The target is a cyclase from the PVC group, or possibly one domain of it.

Target sequence: MPHLLVHHKVKDFPTWKAGYDDHKHARDAAGLKELHLLQGAEDPNDVVLLFAAEDLGKMREFLGSDDLKDTMARLGVVPPPLLVELA

Starting nanobody (VHH), numbered sequentially along the chain: QVQLVESGGGLVQAGDSLRLSCAASGRTSSILLMAWFRQAPGKEREFVAAIIAAIDFTYYADSVRGRFTISKDNAKNTVNLRMNSLKSEDTAIYYCAAVTEYSTVSVSDVSSYRYWGQGTQVTVSS

Predicted complex (target, then binder):
């Protein structure tokens, strides 16, 4: 099963988390299942997510989508995000 | 703008331990991900281990999981690879690599890494 690891910094974790939760429908449509959501031990605004990726094609379409780009900007994700495909 | 220098390679016996270090210099605050790769003679570079610079998330190739440990020392700007229970098949040139800019990264794909060290030789005799 492929996996996706996401690491990015956010301006404010509670604000980001609320919007992240509201965006679950888009992740579901992309076949992404959240396995872990972690915060940095030294900075709670460092966020790491691990997903199971059921469909790499749908995942890549979502990752390149305007919806995700706009959502990340609105929720205060600090560029650059790191997206790591894991085998 | 990032320079990587590996050290700590050498000749050891099977079953021994060895510790590699990767010293980073330059714009080290831009480093997002650091990894170790290795290349045996006549083979392609293969992924060994990776660590995310901002947090303590680590990821390992199956062939080394449980034997190798990647760690970072922020005070020295180094990433280390402790290799336990070494086998003859671990013989290779070990390379440190870094990701500094956003892209979709495949952790095991050499093309995902922009910066590379010159490598350090590890030889495990049986």
């Amino acid at each position: 099963m492929p996996h996706l690891l996401v690491h990015h910094k956010v301006k404010d974790f509670p604000t980001w988390k609320a919007g992240y939760d509201d965006h679950k429908h888009a992740r579901d449509a992309a076949g992404l299942k959240e396995l872990h959501l972690l915060q940095g031990a030294e900075d709670p605004n460092d966020v790491v997510l691990l997903f199971a990726a059921e469909d790499l094609g749908k995942m890549r379409e979502f990752l390149g989508s305007d919806d995700l780009k706009d959502t990340m900007a609105r929720l205060g994700v600090v560029p650059p995000p790191l997206l790591v495909e894991l085998a | 703008q990032v320079q990587l220098v590996e050290s700590g390679g050498g000749l050891v016996q099977a079953g021994d331990s060895l510790r590699l270090s990767c010293a980073a210099s330059g714009r080290t605050s831009s480093i997002l991900l650091m990894a170790w790769f290795r290349q045996a003679p006549g083979k392609e570079r293969e992924f060994v281990a990776a660590i995310i610079a901002a947090i303590d998330f680590t990821y390992y190739a199956d062939s080394v999981r449980g034997r190798f440990t990647i760690s970072k020392d922020n005070a020295k700007n180094t990433v280390n690879l402790r290799m336990n229970s070494l086998k003859s098949e671990d013989t290779a040139i070990y390379y440190c690599a870094a990701v500094t800019e956003y892209s979709t990264v495949s952790v095991s794909d050499v093309s995902s890494y922009r910066y590379w060290g010159q490598g350090t030789q590890v030889t495990v005799s049986s």

All structures and binding changes here are computed, not measured, and reflect how a prediction model judged each variant's interface.

In the first round, the Y59->L variant was predicted to bind more weakly than its parent, the starting design. Y59, in the binder's CDR2, had packed against target L86 and hydrogen-bonded to the backbone of A87. With leucine, the model could not place the binder reliably. Leucine lacks both the ring and the hydroxyl, so either loss may have mattered.

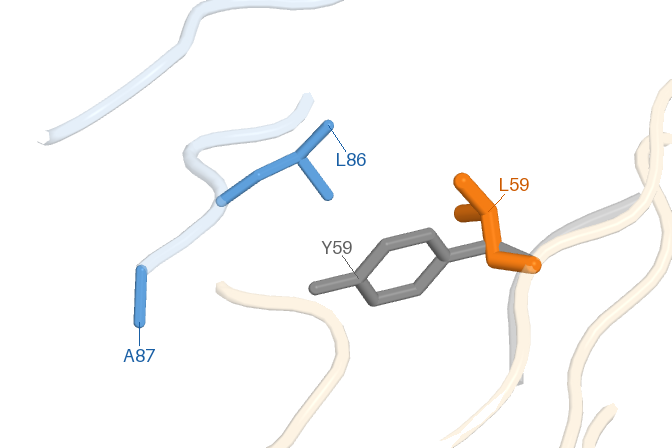
Y59->L beside target L86 and A87, with the old side chain in gray, the new one in orange and target residues in blue. In every panel, a dashed line is a polar contact in that particular model; the text follows the consensus of the predictions, so the two can differ.

Under I52->E, modelled binding was worse. This CDR2 isoleucine had rested on L5, in a target strand, and the variant had no dependable binding pose. A carboxylate is costly to bury against a leucine, which was the likely difficulty. The starting design remained the parent.

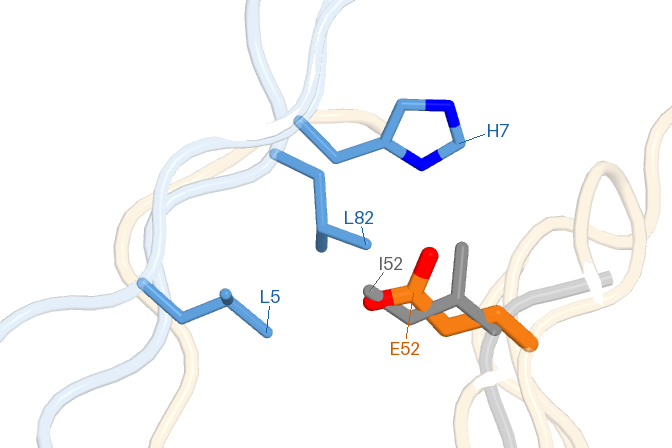
I52->E with target L5, H7 and L82.

When S103->T/S106->R was introduced into CDR3, predicted binding improved. S106 had only grazed target E85, whereas arginine packed against it and formed a salt bridge, despite lying near the target's positively charged R60. T103 brushed target P81 and L83, much as serine had brushed L83. The salt bridge was a plausible source of the gain, but the changes came together and neither could be credited alone. Both were carried into the new parent.

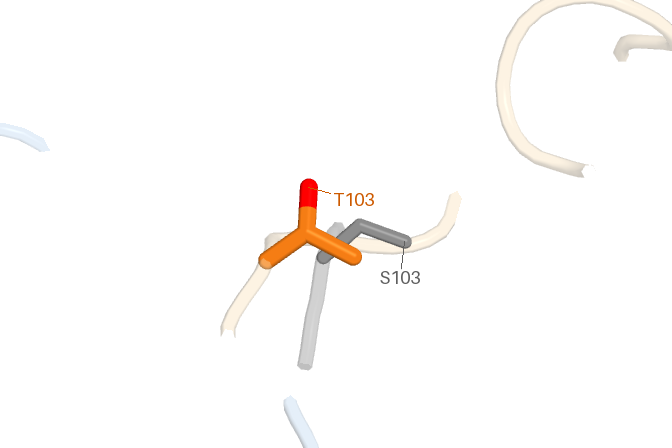
S103->T, with no target residue close enough to be drawn.

A54->R/F57->H greatly weakened computed binding and left the pose uncertain. In the parent's CDR2, A54 had lightly touched target H7 and D46, while F57 lay against L5 and L86. Arginine might have been too bulky even with an aspartate nearby, or histidine too polar for the leucines. The round could not separate these explanations, and both changes were dropped.

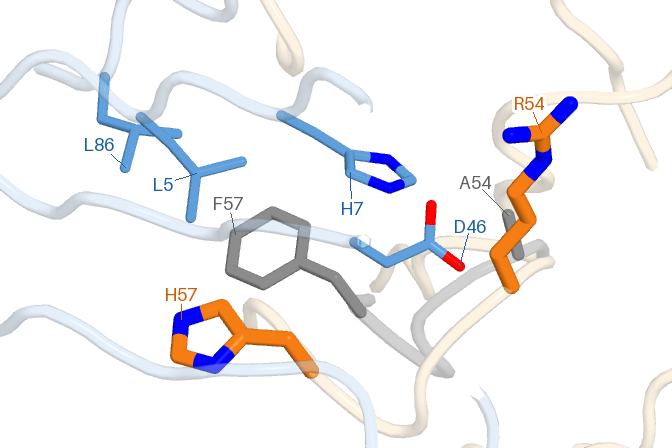
A54->R/F57->H with target L5, H7, D46 and L86.

The F57->L variant was expected to bind on par with the parent. Leucine traded the ring's packing on target L5 and L86 for packing on L50, and binder Y59 gained contact with target A87. One set of hydrophobic contacts seemed to substitute for another, suggesting that an aromatic ring was dispensable. With no clear gain, the parent kept F57.

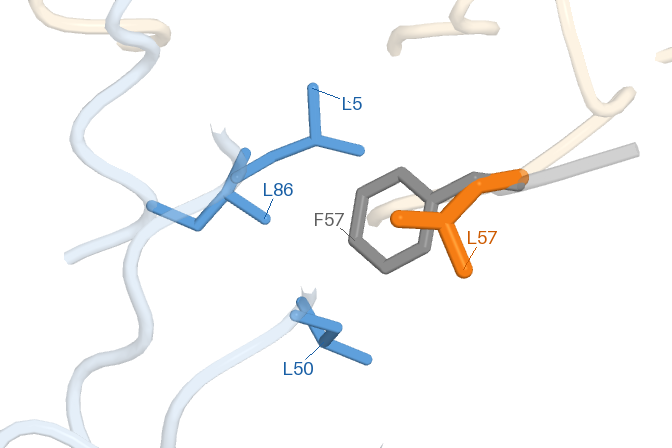
F57->L with target L5, L50 and L86, the old binder laid onto the new pose.

Under A54->S/R106->N, predicted binding was far worse, and no convincing complex emerged. Serine added a hydroxyl where alanine had just reached target H7 and D46. Asparagine, short and neutral, could not reproduce arginine's salt bridge to target E85. Losing that bridge was a reasonable suspect, though the serine may also have contributed. Neither change was kept.

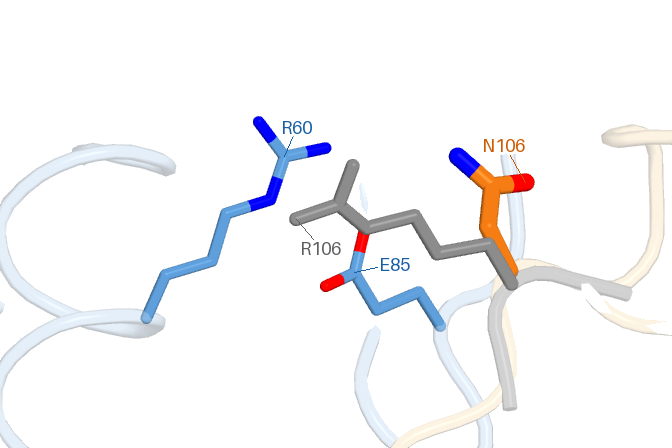
R106->N with target R60 and E85.

When V107->K was introduced, modelled binding fell sharply and the binder's placement became unreliable. This CDR3 valine had packed on target V84 and L86 while its backbone hydrogen-bonded to that of E85. Although E85 is acidic, neighboring side chains on a strand point in opposite directions, so lysine probably faced the hydrophobic pair instead. Valine stayed.

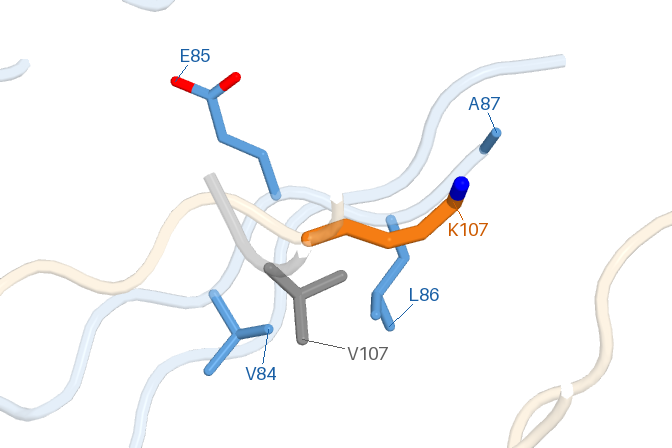
V107->K with target V84, E85, L86 and A87.

L33->I greatly strengthened predicted binding. Both side chains at this CDR1 position packed on target V84, and the only difference noted elsewhere was that binder V105 stopped packing on it. The contacts did not explain so large a gain. Isoleucine branches closer to the backbone and may have fitted or supported the loops better. This variant became the parent.

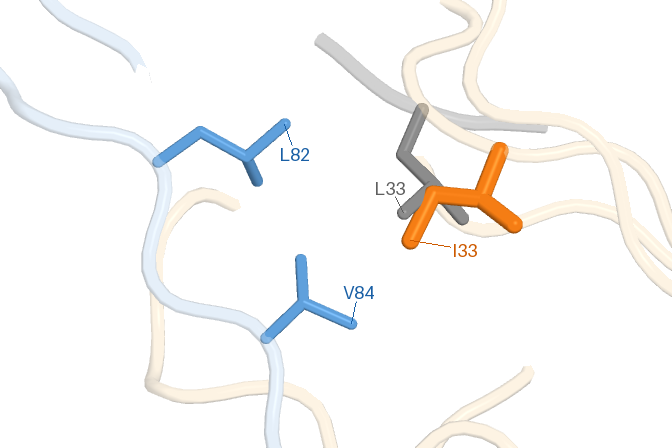
L33->I with target L82 and V84.

The F57->E variant was predicted to bind far more weakly than the parent. Phenylalanine had covered target L5 and L86, and with glutamate the model found no pose it could trust. Since leucine had been tolerated here, the likely problem was placing a charge on a hydrophobic surface, more than losing the ring. The change was discarded.

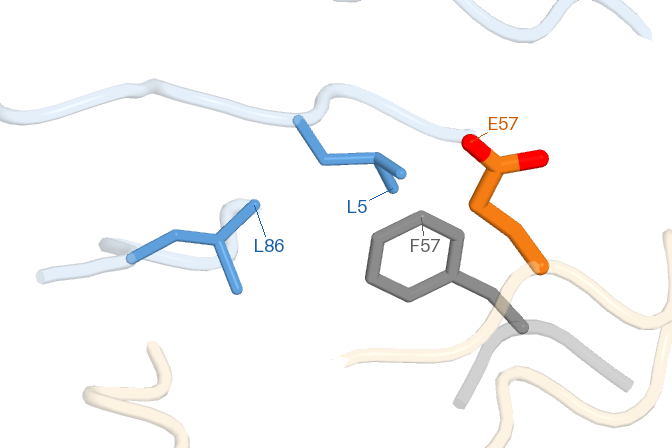
F57->E with target L5 and L86.

Under Y102->W, computed binding was much worse. Tryptophan in CDR3 packed on the same target residues as tyrosine, P80, P81 and L82, while binder V107 lost its packing on target V84. The larger ring system may have shifted the loop, or the tyrosine hydroxyl may have been missed, but the contacts gave little account of the size of the drop. Y102 was retained.

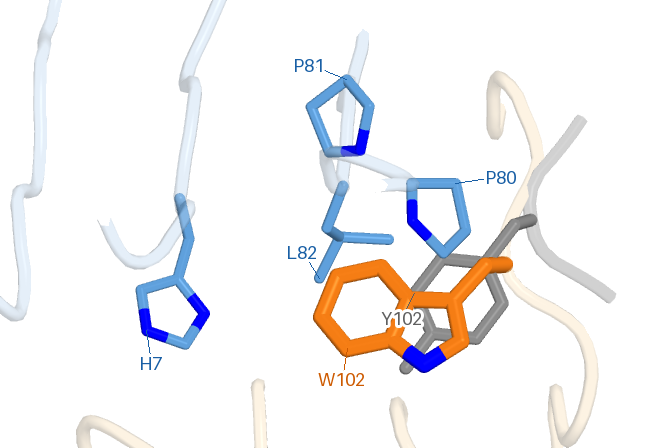
Y102->W with target H7, P80, P81 and L82.

When A54->I was introduced, predicted binding improved. Alanine had scarcely reached target H7, whereas isoleucine packed on both H7 and V48, apparently filling spare room. Contacts shifted around it: binder I55 gained target L38 and lost H7, F57 gained L50, and Y102 gained H7, while binder T104 stopped packing on target E85. I54 was carried forward in the new parent.

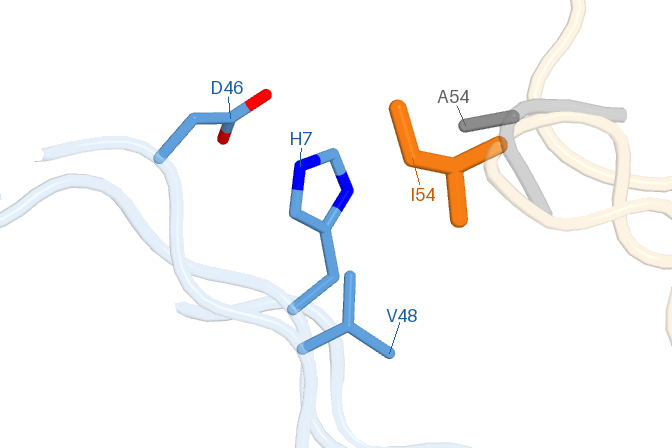
A54->I with target H7, D46 and V48, the old binder laid onto the new pose.

E101->K greatly weakened modelled binding. Glutamate and lysine at this CDR3 position both made only glancing contact with target L82, so direct contacts offered no explanation. Reversing the charge might have disturbed the loop's conformation or its longer-range electrostatics. The parent kept E101.

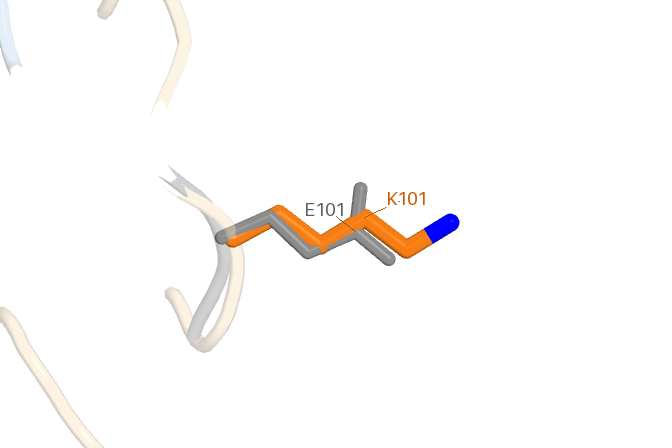
E101->K, with no target residue near enough to be shown.

The I54->L/R106->H variant was expected to bind much more weakly than the parent. L54 still packed on target H7 but exchanged V48 for the polar D46, and binder I55 lost target L38. H106 packed on and hydrogen-bonded to target E85, but lacked arginine's salt bridge and its packing on R60. Either site could have caused the decline, and both changes were set aside.

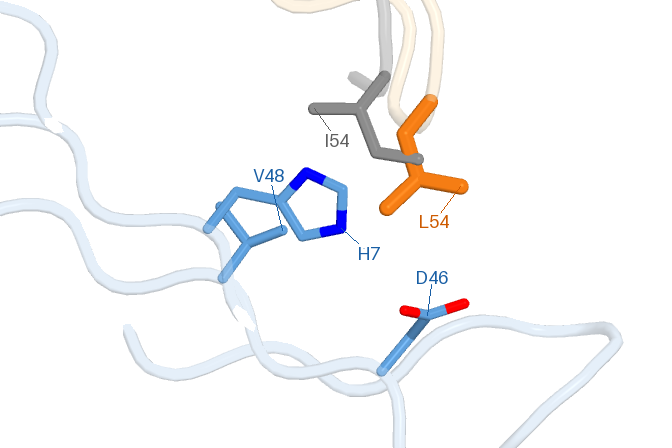
I54->L with target H7, D46 and V48.

Under R106->N alone, predicted binding was far worse. Arginine had formed its salt bridge with target E85 and packed on both E85 and R60, while asparagine hardly reached E85. This round isolated position 106 and suggested that arginine's reach and charge outweighed any repulsion from R60. It also fitted the losses in the paired rounds that had removed this arginine. R106 stayed.

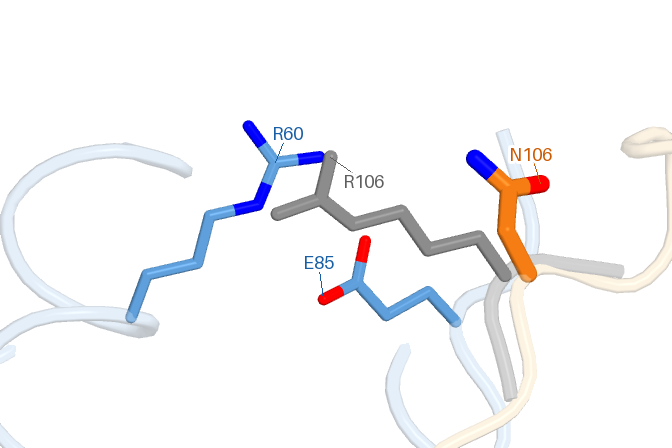
R106->N with target R60 and E85.

When F57->L was introduced again, now alongside I33 and I54, computed binding improved. Phenylalanine had packed on target L5, L50 and L86, which leucine touched only lightly. Meanwhile, binder I52 gained packing on target L86, and I55 lost L38. The smaller side chain may have let I52 settle closer. The same change had been neutral earlier, so its value seemed to depend on the surrounding residues. This variant became the parent.

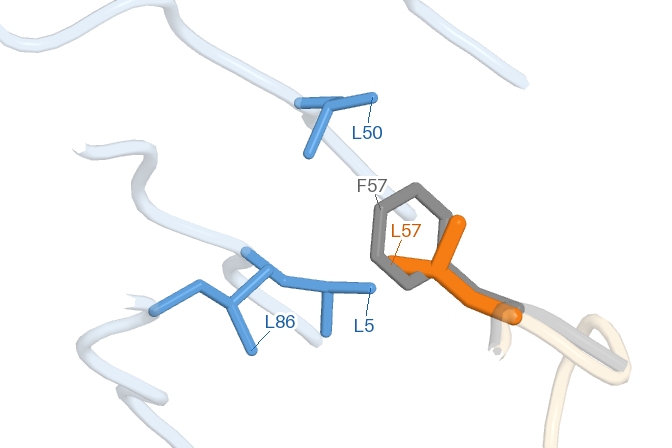
F57->L with target L5, L50 and L86.

I52->Y greatly weakened predicted binding. Isoleucine had packed on target L5 and L86, whereas tyrosine packed on L5, H7, V48 and L82 and hydrogen-bonded to H7. However, binder I55 lost target L5 and V48 while gaining L38, and binder S108 lost its hydrogen bond to the target's A87 backbone. The ring probably made its new contacts by displacing its neighbors. Together with the glutamate result, this suggested a need for a compact hydrophobic side chain, and I52 was kept.

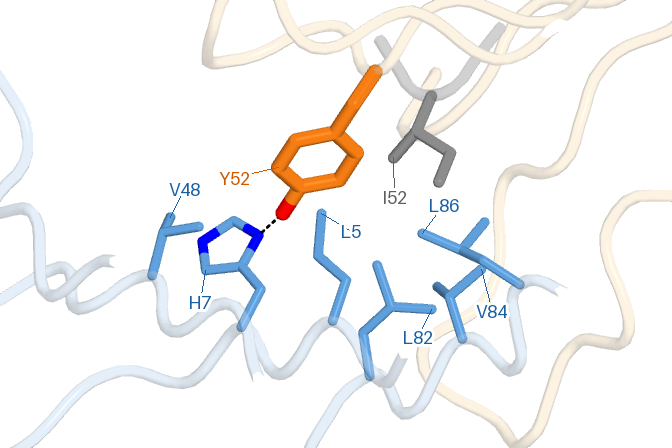
I52->Y with target L5, H7, V48, L82, V84 and L86.

The L57->F/R114->K variant was predicted to bind more weakly than the parent. Phenylalanine restored close packing on target L5, L50 and L86, but binder I52 again lost L86. Neither arginine nor lysine at CDR3 position 114 contacted the target consistently. The result mirrored the preceding gain from F57->L, pointing to position 57, although an indirect effect of K114 could not be excluded. Neither change was adopted.

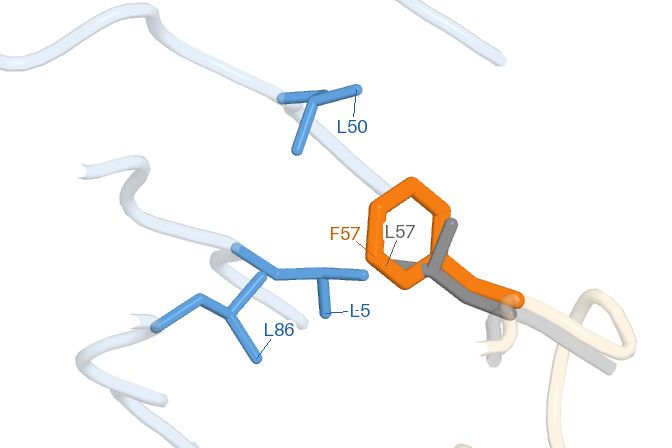
L57->F with target L5, L50 and L86.

Under V107->I, modelled binding was essentially unaffected. Isoleucine preserved the backbone hydrogen bond to target E85 and the packing on L86, and it also reached V84. Elsewhere, binder I52 lost target L86, Y59 lost packing on A87, and S108 lost its hydrogen bond to the A87 backbone. The gain and losses may have cancelled, and the parent kept valine.

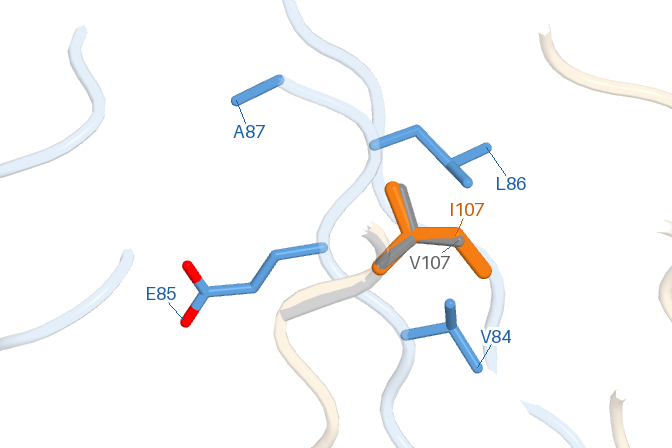
V107->I with target V84, E85, L86 and A87.

The best design was therefore the parent established by the second F57->L round. It carried L33->I/A54->I/F57->L/S103->T/S106->R, had a confidently modelled interface, and was predicted to bind far better than the starting nanobody.

Final sequence: QVQLVESGGGLVQAGDSLRLSCAASGRTSSILIMAWFRQAPGKEREFVAAIIAIIDLTYYADSVRGRFTISKDNAKNTVNLRMNSLKSEDTAIYYCAAVTEYTTVRVSDVSSYRYWGQGTQVTVSS

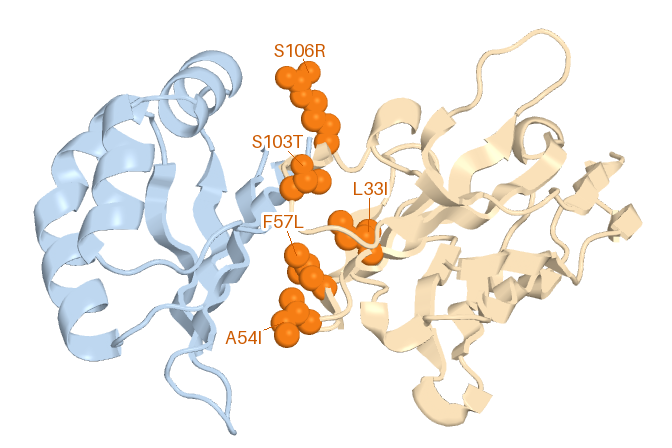
The final complex, with the target in pale blue, the binder in pale orange and side chains that differ from the start as orange spheres.

The predictions favored a binder that paired CDR3, in strand-like fashion, with the target's C-terminal strand. Binder T103, V105 and V107 made backbone hydrogen bonds to target L83 and E85, while S108 and Y59 bonded to the A87 backbone. Along this edge, the preferred side chains were arginine at 106 for target E85, valine or isoleucine at 107 against L86, and tyrosine at 59. Tyrosine was also favored at 102, where it lay on target P80, P81 and L82 and both packed on and hydrogen-bonded to H7.

Across the adjoining, largely hydrophobic face, the predictions favored well-fitted aliphatic side chains: isoleucine at binder position 33 against target V84, at 52 against L5 and L86, and at 54 against H7 and V48. Once I33 and I54 were present, leucine was preferred to phenylalanine at 57. Binder L32 on target L82, and I55 on L5 and V48, also contributed contacts, but were never varied.

The predictions argued against glutamate at binder positions 52 and 57, lysine at 107, larger rings at 52 and 102, and replacing R106 with a shorter, neutral residue. They also disfavored reversing the charge of E101, even though it hardly met the target. Extra contacts at one position were a poor guide to predicted binding when neighboring residues lost theirs.